A binder for this site on L-threonylcarbamoyladenylate synthase, from a Candidatus Aenigmatarchaeota archaeon, faced a mixed chemical problem. It had to cover aromatic and aliphatic side chains on a helix and nearby strands while accommodating the charged groups around them, which are costly to remove from water without a partner.

Target sequence: MRIIKQEDLLQDDGIKQEFLQAVKTGAIFIHPTDTVYGLGCNIENLDSIKKIYQLKQREENKPISIVAPSKEWIYQNFHVSDANKGFIERLLPGPYTLVLKAKNKFPDILVKDGAVGLRIPKHPVIDLIRQEAIIFTTTSLNIAEQDVVTKIEDAPQSIKDGVEIAIDFGQLRKHASRVFDLTTDEVKIIRP

Starting design, a helical minibinder of 64 residues: DEEREEFDRLVDYLFEKGKENPELAERAMEKFAEKYGGFEEFFRKLFKAIKDSPEEQEKVKRAR

Backbone model:
Amino acid sequence: MRIIKQEDLLQDDGIKQEFLQAVKTGAIFIHPTDTVYGLGCNIENLDSIKKIYQLKQREENKPISIVAPSKEWIYQNFHVSDANKGFIERLLPGPYTLVLKAKNKFPDILVKDGAVGLRIPKHPVIDLIRQEAIIFTTTSLNIAEQDVVTKIEDAPQSIKDGVEIAIDFGQLRKHASRVFDLTTDEVKIIRP
Amino acid sequence: DEEREEFDRLVDYLFEKGKENPELAERAMEKFAEKYGGFEEFFRKLFKAIKDSPEEQEKVKRAR
Repeated sequence: MRIIKQEDLLQDDGIKQEFLQAVKTGAIFIHPTDTVYGLGCNIENLDSIKKIYQLKQREENKPISIVAPSKEWIYQNFHVSDANKGFIERLLPGPYTLVLKAKNKFPDILVKDGAVGLRIPKHPVIDLIRQEAIIFTTTSLNIAEQDVVTKIEDAPQSIKDGVEIAIDFGQLRKHASRVFDLTTDEVKIIRP
Repeated sequence: DEEREEFDRLVDYLFEKGKENPELAERAMEKFAEKYGGFEEFFRKLFKAIKDSPEEQEKVKRAR
């Protein structure tokens, strides 16, 4: 696992391009967010997505979220009722996950009942990736049913052994994202 | 940025304390809407969803 300091990534064009190229070719990476550290890969790389499930010991019927490149992309690819547009506009970017019905095809492992969990975290590392129009999976840095960590070094060794690149911000001490079900006109709380 | 931080803090307050203190929660939402405008319907729907949530989900934090 190569560890890159967030500041070096954001300030060095060579490091930036190397990271983005690794993401484009299917690297599994750890990244900061506005909540906790995320574990992700490009959604185009199905083998990498399945590897993340193996590393987390996560059941394949429990989909992980994706990071959308923009709210406009969400409107183009997902069903959003007029009643729920206000939630998207006010919650994103931010520490929230929005579950929406897809208009378009996504890898089946990411879909439950036709819906996908969507994020746009408020964070410059996330902005770096999504500005390249890269759509990537994101999930918490833990083995399923175990607590998340606040520092990359405290992550389970079995997860770190399967990760190619980690973007180190230091300690993240915020709660996990709150999860809203927006698949109907009546908003529901999945995770407070 | 200031509005965003206040918004996120208010959302956290509603989830953490809103059911216990509904009158105070409503005043906090009202004050936010007076300062920034355009949030009245959003907070009404959000707080209704929070109040309709089972309390047992708040006791069990799962990374799923």

All structures were computed, and every change in binding reflected a model's assessment of the predicted interface, with nothing measured. Each mutant was made from the best design so far, called the parent.

## Mutant 1: F7W

Binder F7, in helix 1, lay against target R90, L91 and Y96. With tryptophan there, the mutant came out far behind in the prediction. W7 still reached R90 and L91 but lost Y96, and the hydrogen bond from the binder's G38 backbone to target R90 disappeared. The larger ring probably fitted poorly enough to disturb its surroundings.

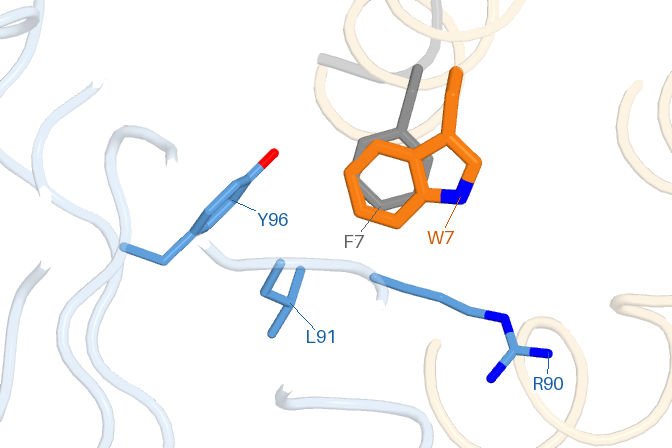
F7W beside target R90, L91 and Y96, with the old side chain gray, the new one orange and target residues blue. Each close-up shows one of several predicted models, with close polar atoms joined by dashes; the text goes by what most predictions agree on, which may be fewer bonds.

## Mutant 2: F15L+K45R+A49R

In helix 1, F15 touched target R178, F180, I189 and P192. In helix 3, K45 hydrogen-bonded to the target's A83 backbone and leaned on its F87, while A49 met target V187 and I189. The prediction put this mutant far behind the parent. It could not be placed reliably on the target, so no new contacts were available to show which replacement did the harm.

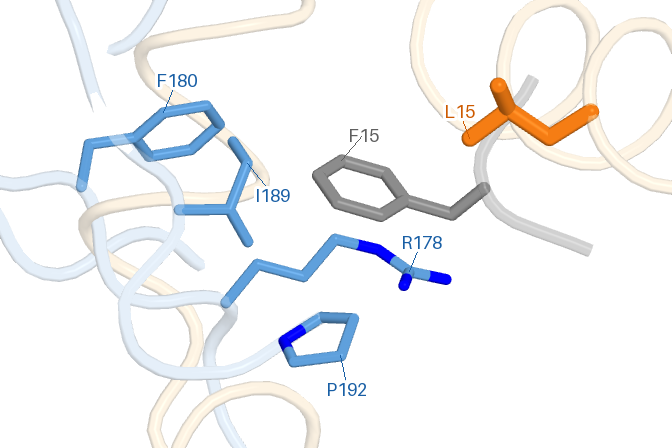
F15L near target R178, F180, I189 and P192, with the mutant laid onto the parent's pose.

## Mutant 3: L46F

L46, in binder helix 3, nestled against the rings of target F87 and F180. Phenylalanine came out far behind in the prediction. F46 touched the same partners, so the contacts did not explain the loss. Possibly a rigid, flat ring suited the space less well than branched leucine.

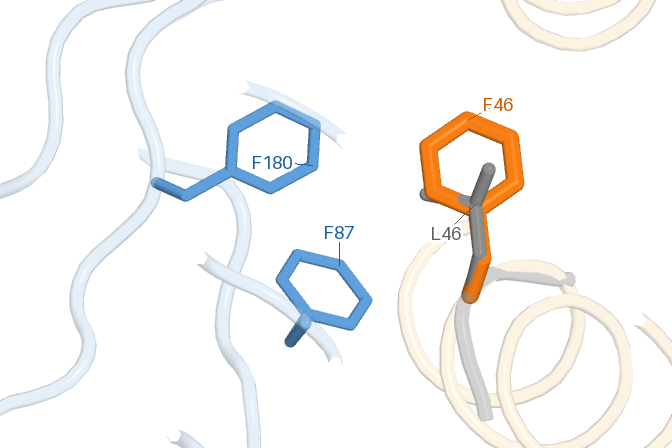
L46F beside target F87 and F180.

## Mutant 4: R4S+E16H+A63K

In helix 1, R4 hydrogen-bonded to the target backbone at R90, L91 and P93, and E16 formed a salt bridge with target R178. A63, in helix 4, only grazed the target. This combination finished about level in the prediction and was not kept.

S4 hydrogen-bonded to target K122, which also gained a salt bridge with binder D8. H16 and K63 had no lasting contacts. The new polar interactions may have offset those lost.

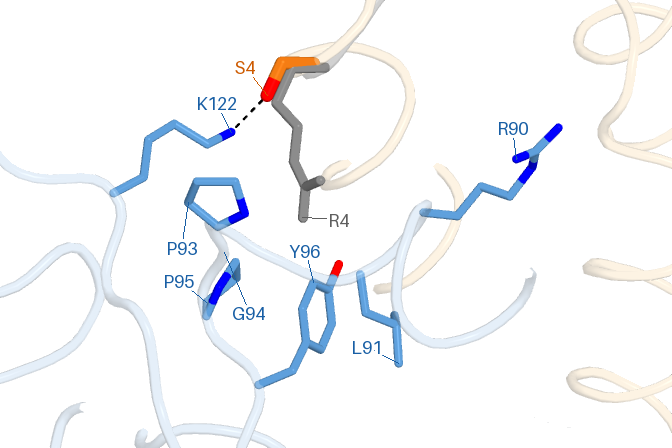
R4S among target R90, L91, P93, Y96 and K122.

## Mutant 5: D12E+Y13F+K45R

D12, in helix 1, hydrogen-bonded to target H175 and paired with the charge of target R178. Its neighbor Y13 had no regular partner across the interface, and K45 met target A83 and F87. Together the replacements fell far behind in the prediction.

The binder adopted a different pose, with none of the new side chains steadily engaged. The longer acid at position 12 may have upset the polar geometry, but its effect was not isolated.

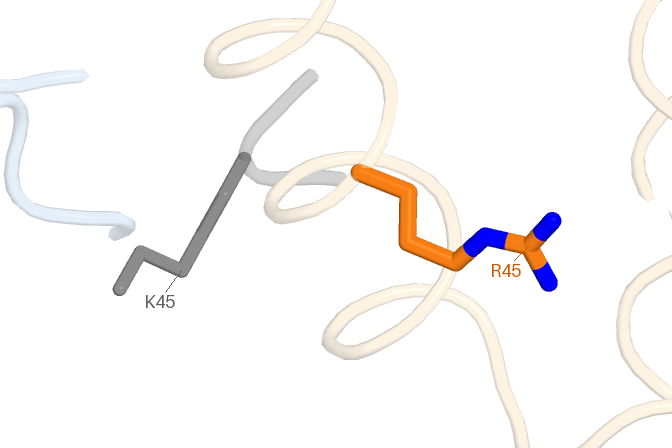
K45R with the parent laid onto the new pose and no target residue close enough to draw.

## Mutant 6: K45R

Here only K45 changed, the helix 3 lysine that reached the target's A83 backbone and F87 ring. The mutant came out ahead in the prediction and became the parent.

R45 preserved those contacts, rested against target A83, and added hydrogen bonds to target N84 and the D185 backbone. Arginine's guanidinium group can donate hydrogen bonds in several directions, which probably let it bridge a target helix and loop. The losses in mutants 2 and 5 therefore seemed to depend on the accompanying replacements.

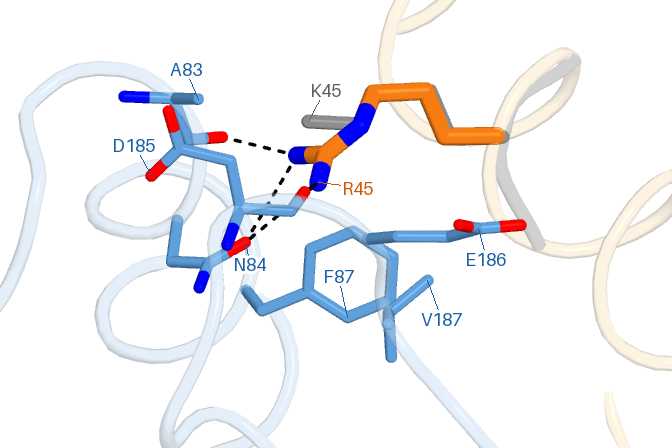
K45R beside target A83, N84, F87 and D185.

## Mutant 7: D12N+F42L+R64L

D12 engaged target H175 and R178, while F42, in helix 3, covered target F87, R90 and L91. The binder's terminal R64 had no stable contact in this parent. The prediction left the mutant far behind.

The binder sat differently, and none of the new residues held on to the target. Removing a salt-bridging charge and shrinking an aromatic side chain were both plausible causes, but they could not be separated.

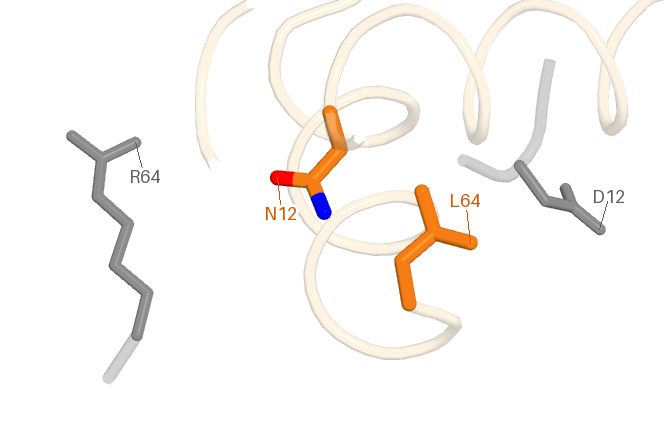
R64L and D12N with the parent laid onto the new pose and no target residue near enough to show.

## Mutant 8: R45Y

Binder R45 hydrogen-bonded to target A83, N84 and D185 and lay along F87. Tyrosine came out behind in the prediction. Y45 retained only the contact with target F87, which suggested that arginine's advantage lay in its hydrogen bonds and that an aromatic surface could not make up for them.

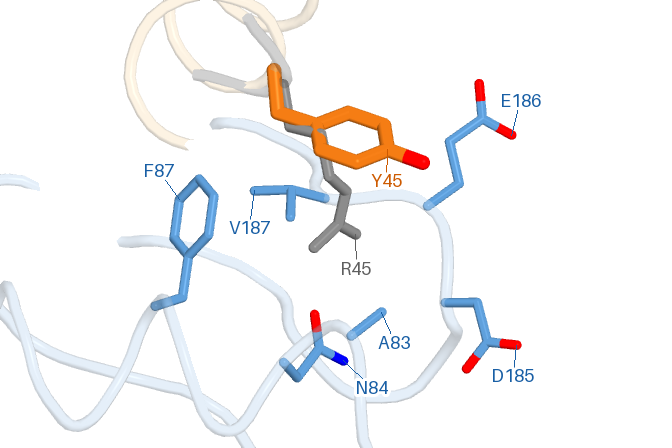
R45Y beside target A83, N84, F87 and D185.

## Mutant 9: D8N

D8, in helix 1, hydrogen-bonded to target Y96. Asparagine, similar in size but neutral, put the design far behind in the prediction. The binder moved to another pose, where N8 had no consistent partner. The carboxylate may have been the better acceptor for the tyrosine hydroxyl in this parent, although that alone hardly explained so large a change.

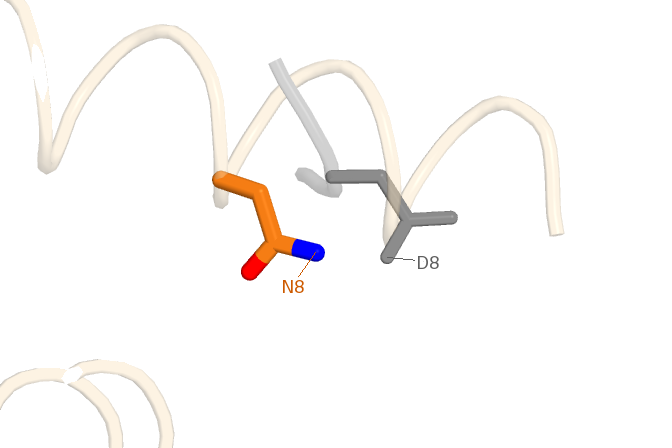
D8N with the parent laid onto the new pose and no target residue within drawing distance.

## Mutant 10: A49W

The methyl group of A49, in helix 3, faced target V187 and I189. In the prediction, tryptophan ended far behind the parent.

W49 touched target K188 and I189, and the pose shifted. Binder F42 left target R90 and L91 for F180 and V187, binder F39 reached target F87, and binder G38 lost its bond to target R90. The bulky indole probably levered helix 3 out of place, at a cost the new contacts did not repay.

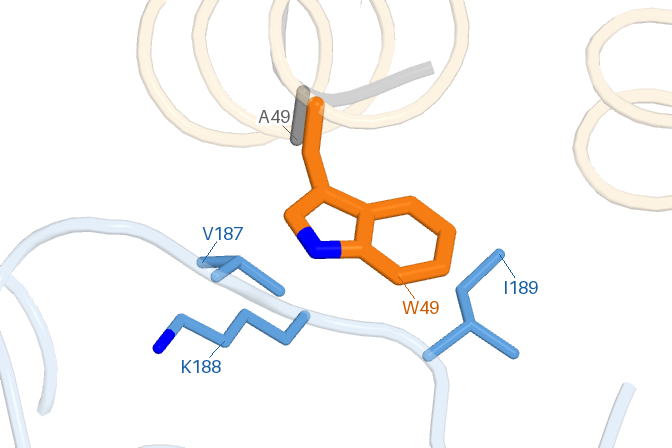
A49W near target V187, K188 and I189, with the parent laid onto the new pose.

## Mutant 11: F42Y

This replacement added a hydroxyl to the binder ring that covered target F87, R90 and L91. The mutant came out far behind in the prediction.

Y42 touched target G86 and F87 but no longer R90 or L91. Binder G38 lost its bond to target R90, and binder R45 came away from target F87. A new salt bridge from binder E3 to target R90 did not compensate. There was probably little room for a polar group at the tip of this ring.

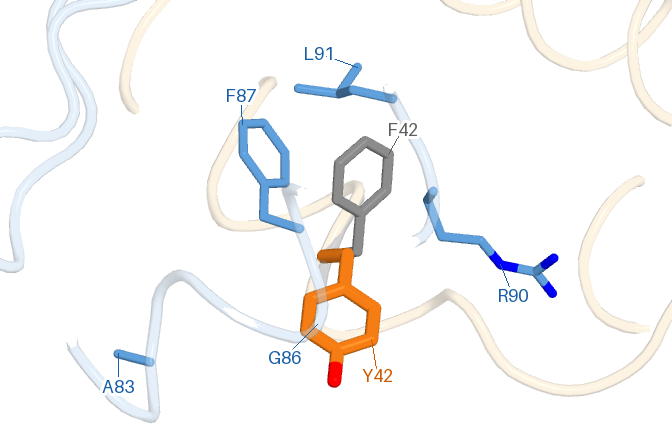
F42Y among target G86, F87, R90 and L91.

## Mutant 12: V11I

V11, in helix 1, rested on target Y96. Isoleucine drew about level in the prediction, and the parent stayed. I11 met the same ring, so the extra carbon apparently found room but little more surface to cover.

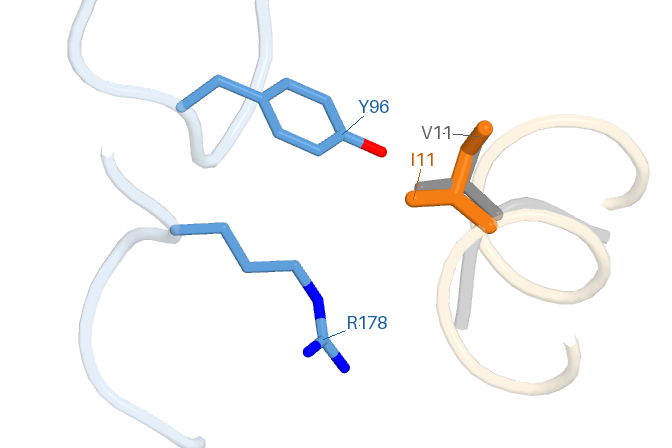
V11I beside target Y96 and R178.

## Mutant 13: F15Y+A49I+K61R

F15 contacted target R178, F180, I189 and P192, and A49 contacted target V187 and I189. K61, in helix 4, had no persistent target partner. This mutant landed far behind in the prediction.

No dependable arrangement of the complex emerged. Enlarging two side chains that both faced target I189 may have crowded that patch, though no single replacement could be blamed.

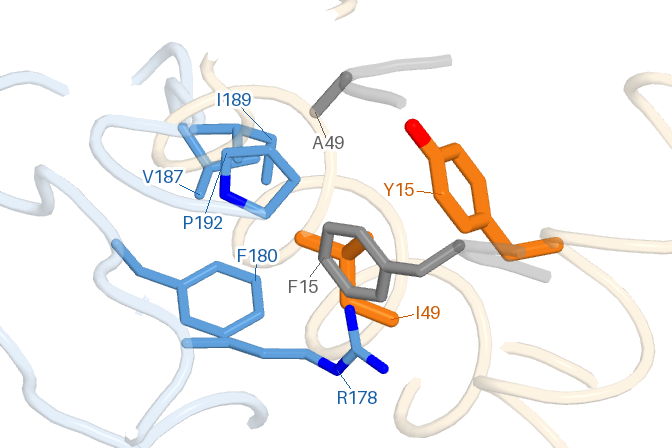
F15Y and A49I near target R178, F180, V187, I189 and P192, with the mutant laid onto the parent's pose.

## Mutant 14: F39Y

F39, in the binder loop before helix 3, leaned against target R90. Tyrosine came out neither clearly ahead nor behind in the prediction, leaving the parent unchanged. Y39 kept the same contact. Unlike position 42, this loop position presumably left the hydroxyl room to face water.

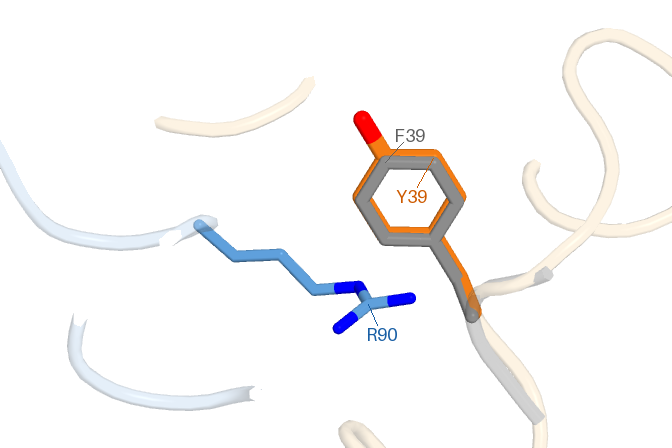
F39Y beside target R90.

## Mutant 15: R4S+A33D+F39Y

R4 bonded to the target backbone at R90, L91 and P93, and F39 touched target R90. A33, in helix 2, made no sustained contact. The combination came out ahead in the prediction, and all three replacements joined K45R in the new parent.

The pose shifted. S4 hydrogen-bonded to target K122, binder D8 gained a salt bridge to that lysine, and binder I50 reached target I189. Y39 stayed on target R90, and D33 found no steady partner. The adjusted fit may have helped, but no replacement earned individual credit: F39Y alone had been neutral, and the same K122 contacts had appeared in mutant 4 without a net gain.

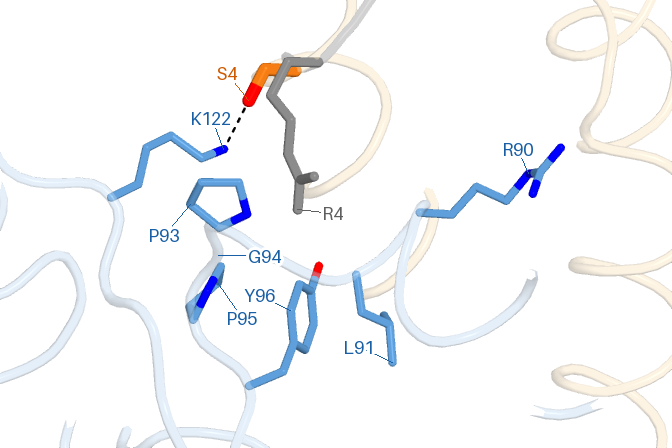
R4S among target R90, L91, P93, Y96 and K122.

## Mutant 16: D8N

In this parent, binder D8 touched target P95, hydrogen-bonded to Y96 and formed a salt bridge with K122. The prediction placed asparagine about level, and it was not carried forward.

N8 kept the hydrogen bond and lay against target P95 and Y96, while binder D1 took over the salt bridge to target K122. That exchange may have cushioned the loss of charge. The contrast with mutant 9 showed how much one replacement could depend on the surrounding sequence.

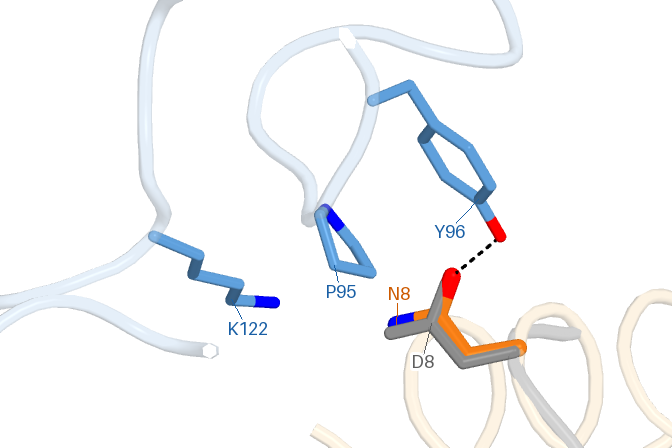
D8N beside target P95, Y96 and K122.

## Mutant 17: E56Q

E56, in binder helix 4, had no settled contact with the target. Glutamine ran roughly even with the parent in the prediction and was not adopted. Q56 was equally unengaged, so this charge probably mattered little to the interface.

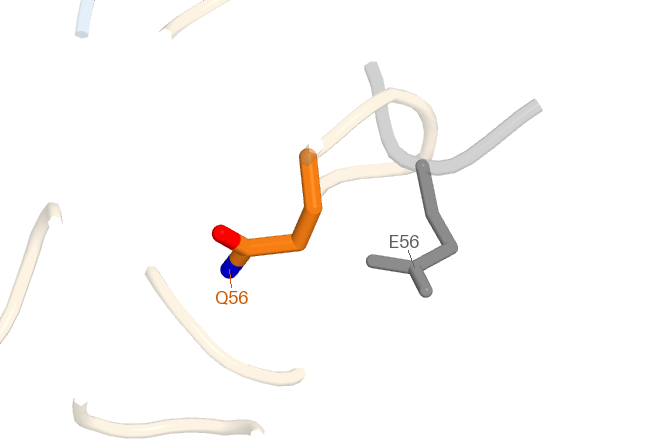
E56Q, with no target residue close enough to draw.

## Mutant 18: V11I

Binder V11 still rested on target Y96 in the current parent. Isoleucine came out about level in the prediction, so valine remained. I11 kept the Y96 contact, while binder I50 lost touch with target I189. Either branched side chain seemed acceptable, and the I50 contact appeared dispensable.

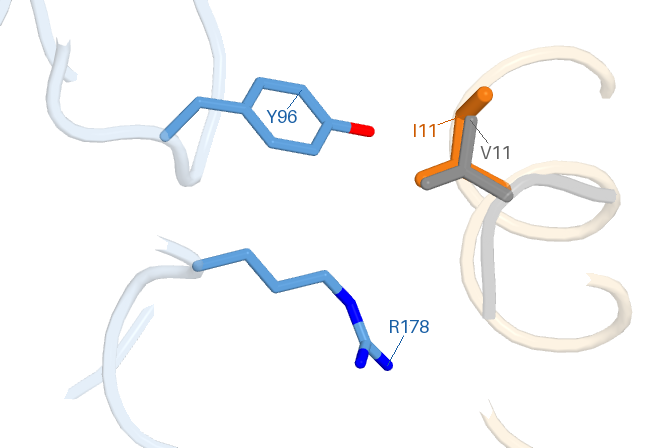
V11I next to target Y96 and R178.

## The resulting design

The best design was mutant 15, which carried R4S+A33D+F39Y+K45R. It came out ahead of the starting design in the prediction, and its interface was modelled with confidence.

Its sequence: DEESEEFDRLVDYLFEKGKENPELAERAMEKFDEKYGGYEEFFRRLFKAIKDSPEEQEKVKRAR

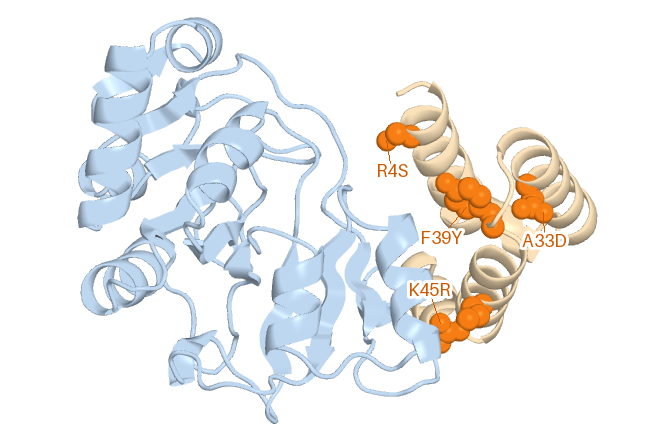
The whole final complex, with the target pale blue, the binder pale orange and the side chains that differ from the start as orange spheres.

## What the predictions favored

The predictions favored a closely fitted nonpolar center. Binder F7 and F42 covered the target patch formed by F87, R90, L91 and Y96, and binder L46 spanned target F87 and F180. Phenylalanine was preferred at 7 and 42, leucine at 46, and a small alanine at 49, opposite target V187 and I189. Binder F15 covered target R178, F180, I189 and P192, although it was only ever replaced alongside other residues. Position 11 accepted valine or isoleucine, and position 39 phenylalanine or tyrosine.

Around that center, the predictions favored well-placed polar groups. Arginine at binder position 45, bonding to target A83, N84 and D185, gave the only gain traced to a single replacement. Aspartate at 12, facing target H175 and R178, looked worth keeping, though that evidence also came from combined replacements. Serine at 4 and aspartate at 8 engaged target K122 in the best design, and aspartate was the safer choice at 8 because only one parent tolerated asparagine.

The changes to avoid, by these predictions, were trading the hydrogen bonds of binder R45 for a ring, adding a hydroxyl at 42, and forcing larger aromatic side chains into positions 7, 46 or 49.